Designing a nanobody against an archaeal ArsR family regulator

The surface this nanobody covers is mostly helical: a stretch near the target's N-terminus, rich in acidic residues, and a helix toward its C-terminus lined with leucines. The target is an ArsR family transcriptional regulator from the TACK group, and the sequence may represent only one domain of it.

Target sequence: MDLEDILSSSCRRKIIKYLAENGPTNIMQLILGIRGKYPQTNAELQILQKEDIILDQHTGRMRIIRLNKENPNTNLVLQALKLLNSGKNKNKLQK

Starting nanobody: QVQLQESGGGLVQAGGSLRLSCTVSGRISELAILGWFRQAAGKGREFVAAMLWYGDAKYHTDSVKGRFTISKDSAKNTMYLQMNSLKPEDTAVYYCAHTGRLYSLNAIEKYNNWGQGTQVTVSS

The two are predicted to dock like this:
């Protein structure tokens, strides 16, 4: 999957933004925070894990989701998301 | 359409330093990625380093980490490659390249605008 395709889903964008702002998060708190549904959120987490953007750790009943900051593509995706949001919010200033 | 022009190549002794420049003209899209590639005689073109133009994301191939640094000057629309501790194995034509879409930084097949190249020769 190309990195542009990763950002094409509003659910994936919400997951990435939430994790960037809050750090490692349990699955239930993540779902509540993005106002998501478990089936859709879980499917998007599997995609993000396959692309090495997140780490999905199961320990007993705890499931902790975190950004994979060791992967350069994770930082690229984070920076791209910031740029897309800044463009919308700061009017179209010429650079 | 983005246009790219490399400069700063030349002959340098092993252990020396050189800074390449890539001047970018035309409209640079919000998610543009610019990179450096090189091609040694008789070999394929290989990835060296790349960066997100309007951000801080950068990546260098393992063989140049710690020796080469990609950077930019937004005011001059210029990307740089600072090359330190040069080795004869770094001898190649160096190309700057651009893609306006968000791909993996080292995905050579996704870069669709290329400069003419600048020769770097490192003598022992």
């Amino acid at each position: 999957m190309d990195l542009e395709d990763i950002l094409s889903s509003s659910c994936r964008r919400k997951i990435i933004k939430y994790l960037a702002e809050n750090g490692p998060t349990n699955i239930m708190q993540l779902i509540l925070g993005i106002r998501g549904k478990y089936p859709q959120t879980n499917a998007e987490l599997q995609i993000l894990q396959k692309e090495d953007i997140i780490l999905d750790q199961h320990t007993g009943r705890m499931r902790i989701i975190r950004l994979n900051k060791e992967n350069p593509n994770t930082n690229l995706v984070l920076q791209a998301l910031k740029l897309l949001n800044s463009g919308k919010n700061k009017n179209k200033l010429q650079k | 359409q983005v246009q790219l022009q490399e400069s700063g190549g030349g002959l340098v002794q092993a252990g020396g330093s050189l800074r390449l420049s890539c001047t970018v003209s035309g409209r640079i899209s919000e998610l543009a990625i610019l990179g450096w590639f090189r091609q040694a005689a008789g070999k394929g073109r290989e990835f060296v380093a790349a960066m997100l133009w309007y951000g801080d994301a950068k990546y260098h191939t393992d063989s140049v980490k710690g020796r080469f640094t990609i950077s930019k000057d937004s005011a001059k629309n210029t990307m740089y490659l600072q090359m330190n501790s040069l080795k004869p194995e770094d001898t190649a034509v160096y190309y700057c390249a651009h893609t306006g879409r968000l791909y993996s930084l080292n995905a050579i097949e996704k870069y669709n605008n290329w400069g003419q190249g600048t020769q770097v020769t490192v003598s022992s």

Residues are numbered sequentially along each chain, not by an antibody scheme, and every mutation is in the binder. All structures and outcomes here are computed from models of the interface, and none is measured. Each variant is made from the running best and compared with it.

1. Q: What does G55Y do in CDR2? A: It is predicted to destabilize the complex severely. G55 only grazes the target's Q79 and L83, and with tyrosine there the binder cannot be placed reliably. Perhaps the loop has no room for a large ring, or the ring disturbs a backbone shape that glycine adopts easily. The starting design remains the running best.

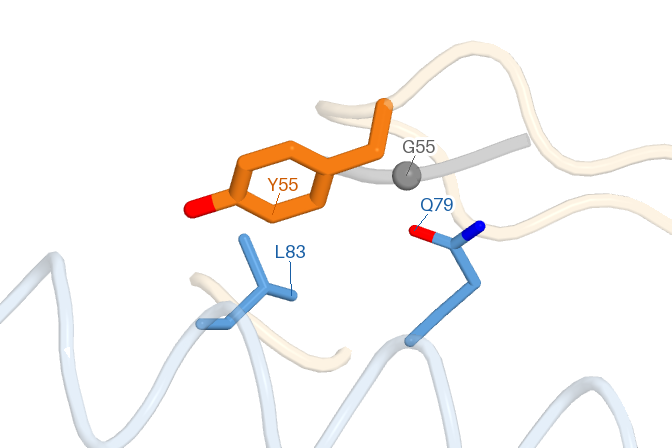
G55Y near the target's Q79 and L83, with the old side chain in gray, the new one in orange and target residues in blue. Only one of the repeated predictions is pictured each time, with dashes for its possible hydrogen bonds; the text counts only contacts that most of the models share.

2. Q: How does Y103S fare in CDR3? A: Predicted affinity is essentially unchanged. Y103 rests against the target's D2, whereas serine only brushes its L3 and L76. Meanwhile, the binder's K110 gains a salt bridge to D2, so the loss and the gain may cancel. The mutation is not kept.

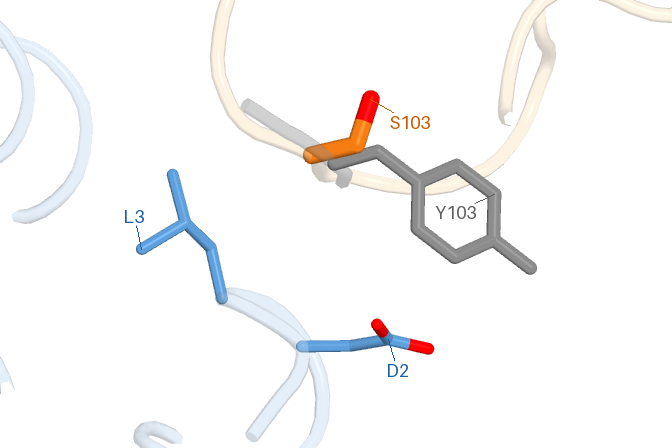
Y103S with the target's D2 and L3.

3. Q: What follows from Y54D in CDR2? A: The variant comes out behind in the prediction. The Y54 ring lies against the target's L83, and with aspartate the model settles on no dependable arrangement. A short, charged side chain is probably a poor partner for leucine, covering little of it and preferring water. Tyrosine stays.

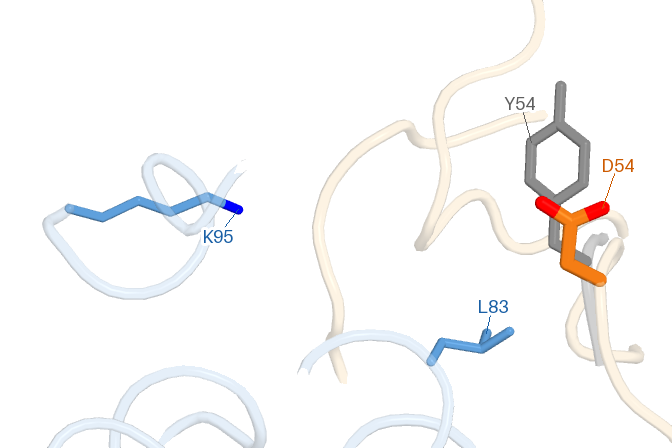
Y54D with the target's L83 and K95.

4. Q: What happens with L102R in CDR3? A: Predicted affinity is far lower. L102 nestles among the target's L3, E4, L76 and A80, and its backbone hydrogen-bonds to that of E4. The arginine variant has no trustworthy docked structure. Although acidic residues are nearby, this side chain's surroundings are largely nonpolar, and burying a long, charged group there is likely costly. Leucine stays.

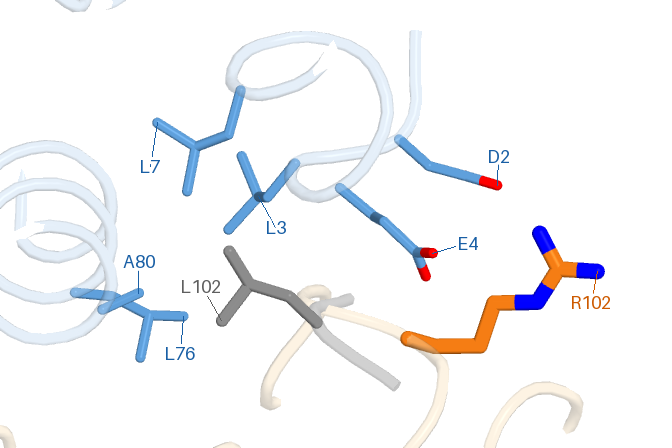
L102R laid onto the earlier design's pose, with the target's D2, L3, E4, L7, L76 and A80.

5. Q: What is the effect of L105W in CDR3? A: It is predicted to stabilize the complex. Leucine touches only the target's L76, while tryptophan spreads across P72, N73 and L76. It also donates a hydrogen bond to the P72 backbone, and its own backbone bonds to N73. Elsewhere, the binder's I33 meets L76, while A57 leaves L76 and D56 loses its backbone hydrogen bond to Q79. A broad ring with a polar NH seems to suit this mixed surface well enough to outweigh those losses. This variant becomes the running best.

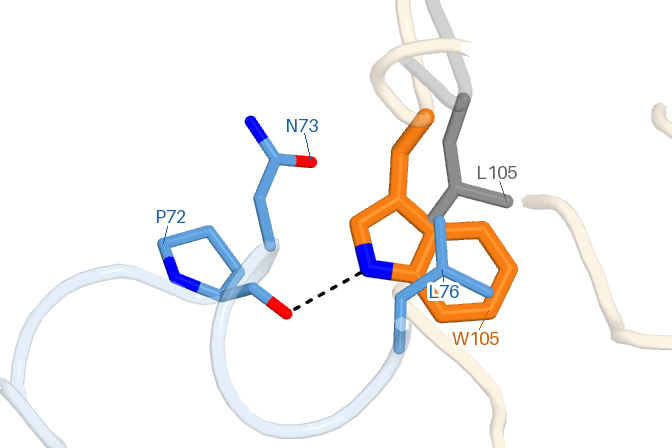
L105W with the target's P72, N73 and L76.

6. Q: What does Y103S do with W105 in place? A: This time it comes out ahead in the prediction. Again the tyrosine's contact with the target's D2 goes, serine skims L3 and L76, and the binder's K110 pairs with D2. The binder's L102 also loses a backbone hydrogen bond to L3. Removing the ring may open D2 to lysine, but that pairing appeared in variant 2 as well, so the contacts do not explain the different outcome. A mutation's effect can depend on its background. The running best now carries L105W+Y103S.

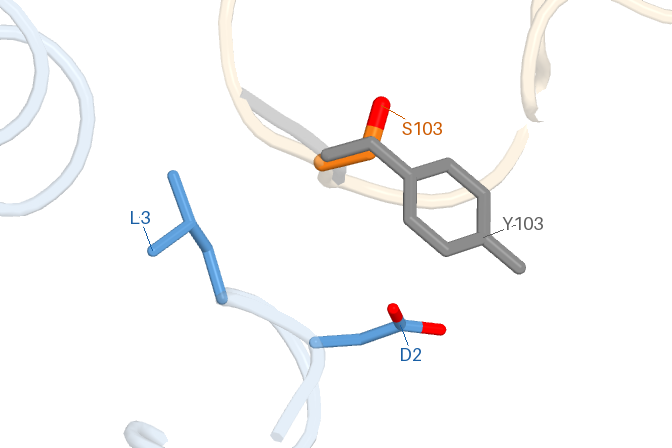
Y103S with the target's D2 and L3.

7. Q: How does Y54F compare? A: The prediction is about level. Phenylalanine lies against the target's L83 just as tyrosine does. Set beside Y54D, this suggests that the ring provides the useful contact and the hydroxyl adds little. The running best keeps Y54.

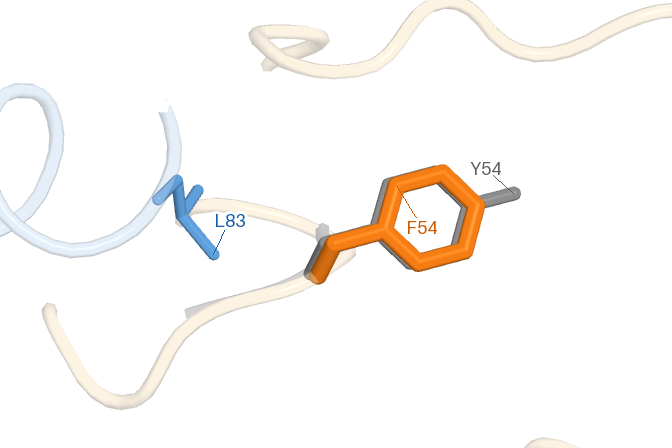
Y54F with the target's L83.

8. Q: What comes of E30R+L31A in CDR1? A: The pair is predicted to destabilize the complex greatly. Arginine, like glutamate, only grazes the target's L83, L84 and G87. L31, however, fits against E4, A80, L83 and L84, and alanine keeps no consistent contact. The binder's R101 also stops resting against E4, and its S104 loses a hydrogen bond to N73. Loss of the leucine's bulk is the likelier cause, though this variant cannot separate the mutations. Neither is kept.

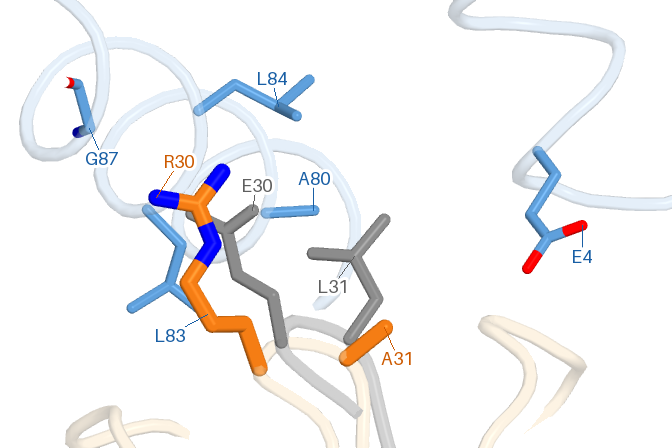
E30R+L31A with the target's E4, A80, L83, L84 and G87.

9. Q: What about L31I+W105L, in CDR1 and CDR3? A: This variant falls far behind in the prediction. I31 retains only the target's L84, while L105 retains only L76 and lacks the tryptophan's hydrogen bonds. The binder's D56 gains hydrogen bonding to Q79 and its A57 shifts from Q79 to L76, but R101 loses its salt bridge to D2 and its close fit against E4. Isoleucine branches nearer the backbone than leucine, which may spoil the fit despite their equal size. Either mutation could contribute, and both are dropped.

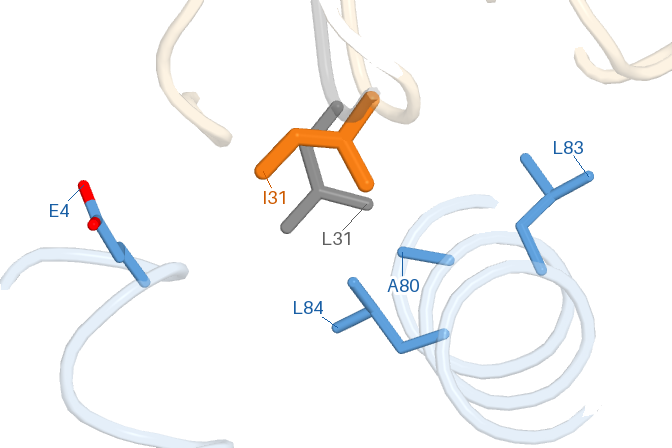
L31I with the target's E4, A80, L83 and L84.

10. Q: What does E30I do in CDR1? A: Predicted affinity hardly moves. Glutamate brushes the target's L83, L84 and G87, and isoleucine makes firmer contact with L83. Position 30 appears to lie at the rim, where an added nonpolar contact need not bring a net gain. The running best is unchanged.

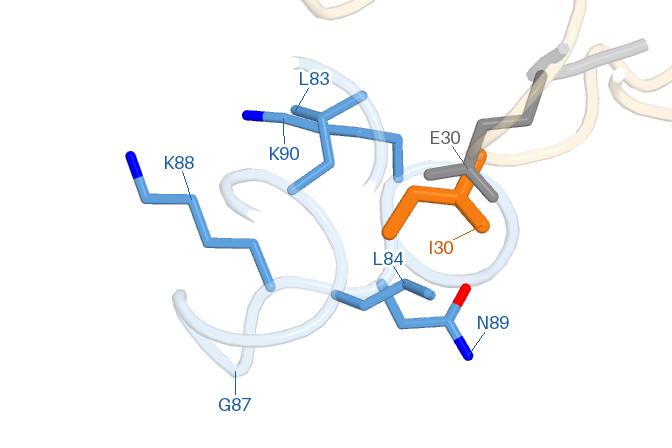
E30I with the target's L83, L84, G87, K88, N89 and K90.

11. Q: How does L52Y+A57Y fare in CDR2? A: Predicted affinity drops sharply. L52 sits against the target's L76, Q79 and L83, and A57 against Q79. With both tyrosines, the binder's placement becomes uncertain. The rings may crowd a loop that already lies close to the helix, but neither can be blamed individually. Neither is carried forward.

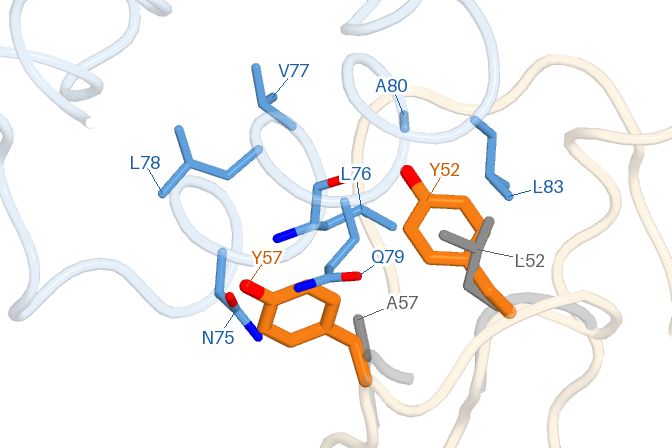
L52Y+A57Y laid onto the earlier design's pose, with the target's N75, L76, V77, L78, Q79, A80 and L83.

12. Q: What is the result of I33T in CDR1? A: It is predicted to destabilize the complex. I33 touches the target's L76, while threonine makes no lasting contact. Both are branched, but threonine is shorter and more polar, so it probably covers this leucine less well. Isoleucine stays.

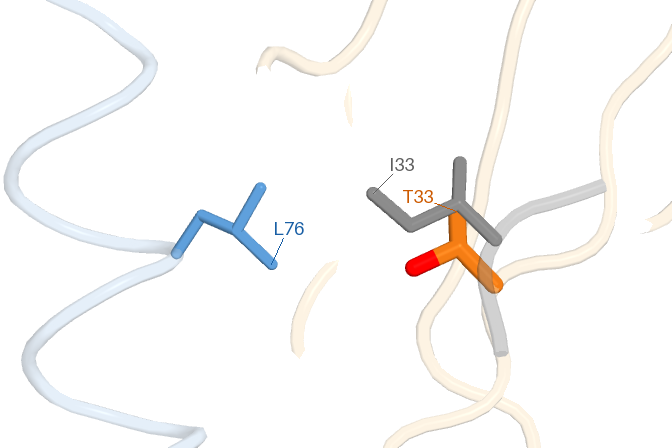
I33T with the target's L76.

13. Q: What happens with E30K+G55A, in CDR1 and CDR2? A: Predicted affinity is higher. Both positions go from grazing the target's L83 to resting against it, and the binder's L52 gains contact with A80. Lysine can lay its hydrocarbon stem along a leucine while leaving its charge in water. Alanine adds just a methyl group, which may fit where the tyrosine of variant 1 seemingly could not. Neither mutation is tested alone, so the credit belongs to the pair. Both join the running best.

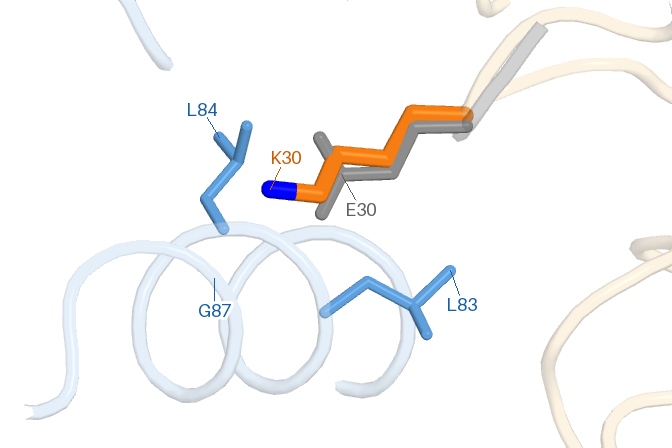
E30K with the target's L83, L84 and G87.

14. Q: What does A57G do in CDR2? A: It comes out behind in the prediction. Alanine rests against the target's Q79, whereas glycine only skims N75 and Q79. The binder's L52 also loses contact with A80 and L83. Removing the methyl group may loosen the loop, so that a neighbor suffers too. Alanine stays.

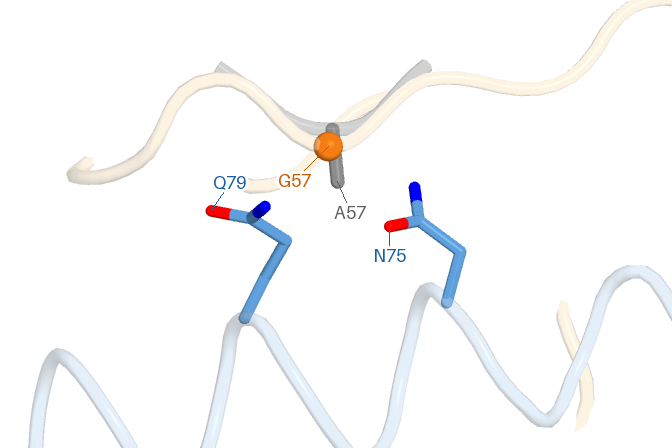
A57G with the target's N75 and Q79.

15. Q: How does Y54H compare? A: The prediction shows no clear difference. Histidine keeps the contact with the target's L83. Tyrosine, phenylalanine and histidine all serve here while aspartate fares worse, which suggests that a flat ring matters more than its exact identity. Y54 is retained.

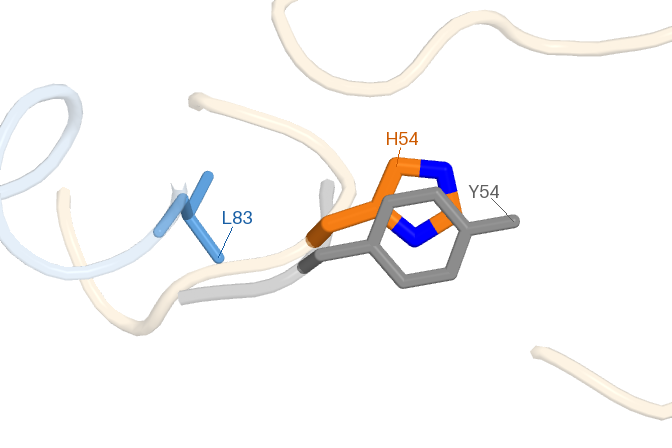
Y54H with the target's L83.

16. Q: What does W105L do on its own? A: Predicted affinity is lower. Leucine keeps the target's L76 but gives up the contacts and hydrogen bonds with P72 and N73. The binder's A57 regains L76 as I33 loses it, largely reversing variant 5. The setback is smaller than in variant 9, hinting that L31I added to that loss, although the backgrounds differ. Tryptophan stays.

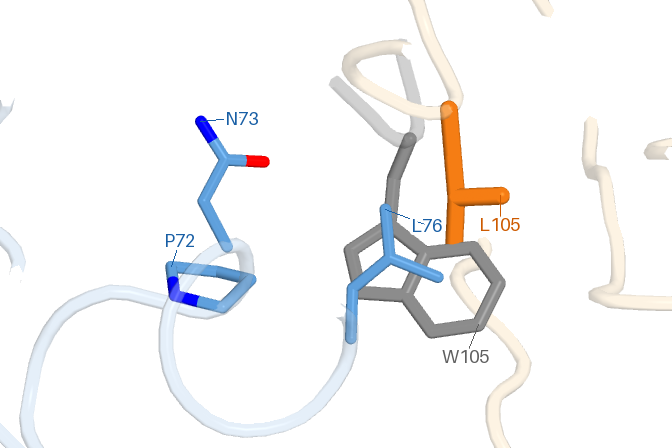
W105L with the target's P72, N73 and L76.

17. Q: What follows from L52D in CDR2? A: It is predicted to destabilize the complex severely. L52 contacts the target's L76, Q79, A80 and L83, and with aspartate no reliable complex emerges. A carboxylate against this mostly nonpolar face would probably shed its water without finding a compensating charge. Leucine stays.

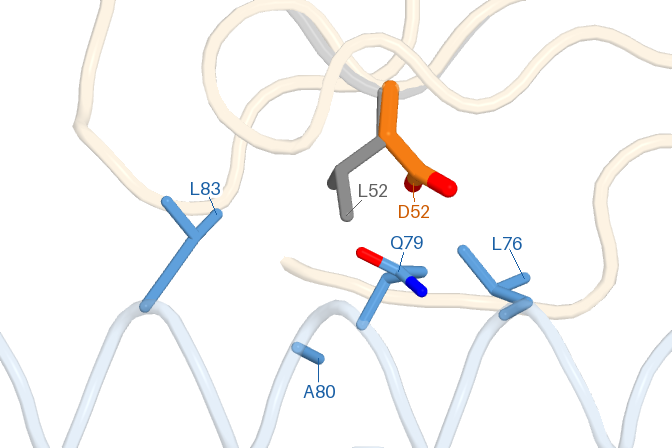
L52D laid onto the earlier design's pose, with the target's L76, Q79, A80 and L83.

The best design overall is variant 13, which carries E30K+G55A+Y103S+L105W. It comes out far ahead of the starting nanobody in the prediction, and its interface is modelled with confidence.

Final nanobody: QVQLQESGGGLVQAGGSLRLSCTVSGRISKLAILGWFRQAAGKGREFVAAMLWYADAKYHTDSVKGRFTISKDSAKNTMYLQMNSLKPEDTAVYYCAHTGRLSSWNAIEKYNNWGQGTQVTVSS

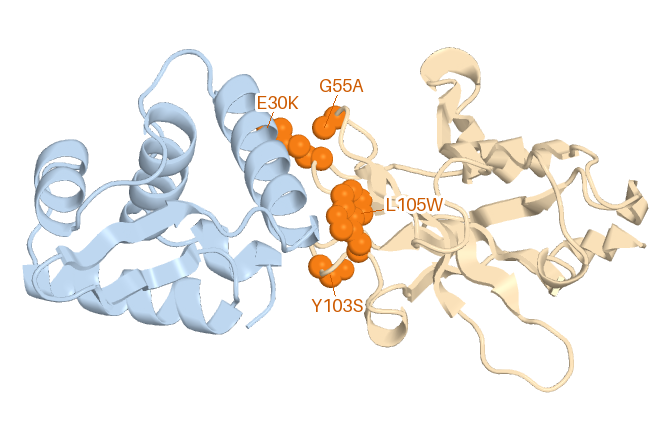
The final complex, with the target in pale blue, the binder in pale orange and the side chains that differ from the start as orange spheres.

What does this target want from a binder? The predictions favor nonpolar cover for its L76, A80, L83 and L84, supplied by the binder's L31, I33, L52 and L102. At binder position 105 they favor tryptophan, which also reaches the target's P72 and N73 and hydrogen-bonds there. Around the target's L83 and Q79, they favor a ring at binder position 54 and alanine at 57, along with A55 and K30 as a pair. Position 30 also accepts isoleucine in place of glutamate.

At the acidic N-terminus, the favored design pairs the binder's R101 with the target's D2, E4 and D5, and its K110 with D2, though neither binder residue is mutated here. Serine at 103 is preferred once W105 is present.

The predictions disfavor aspartate at binder positions 52 and 54, arginine at 102, tyrosine at 55, and tyrosines at 52 and 57 together. They also argue against trimming I33, A57 or W105, and, less certainly, against replacing L31.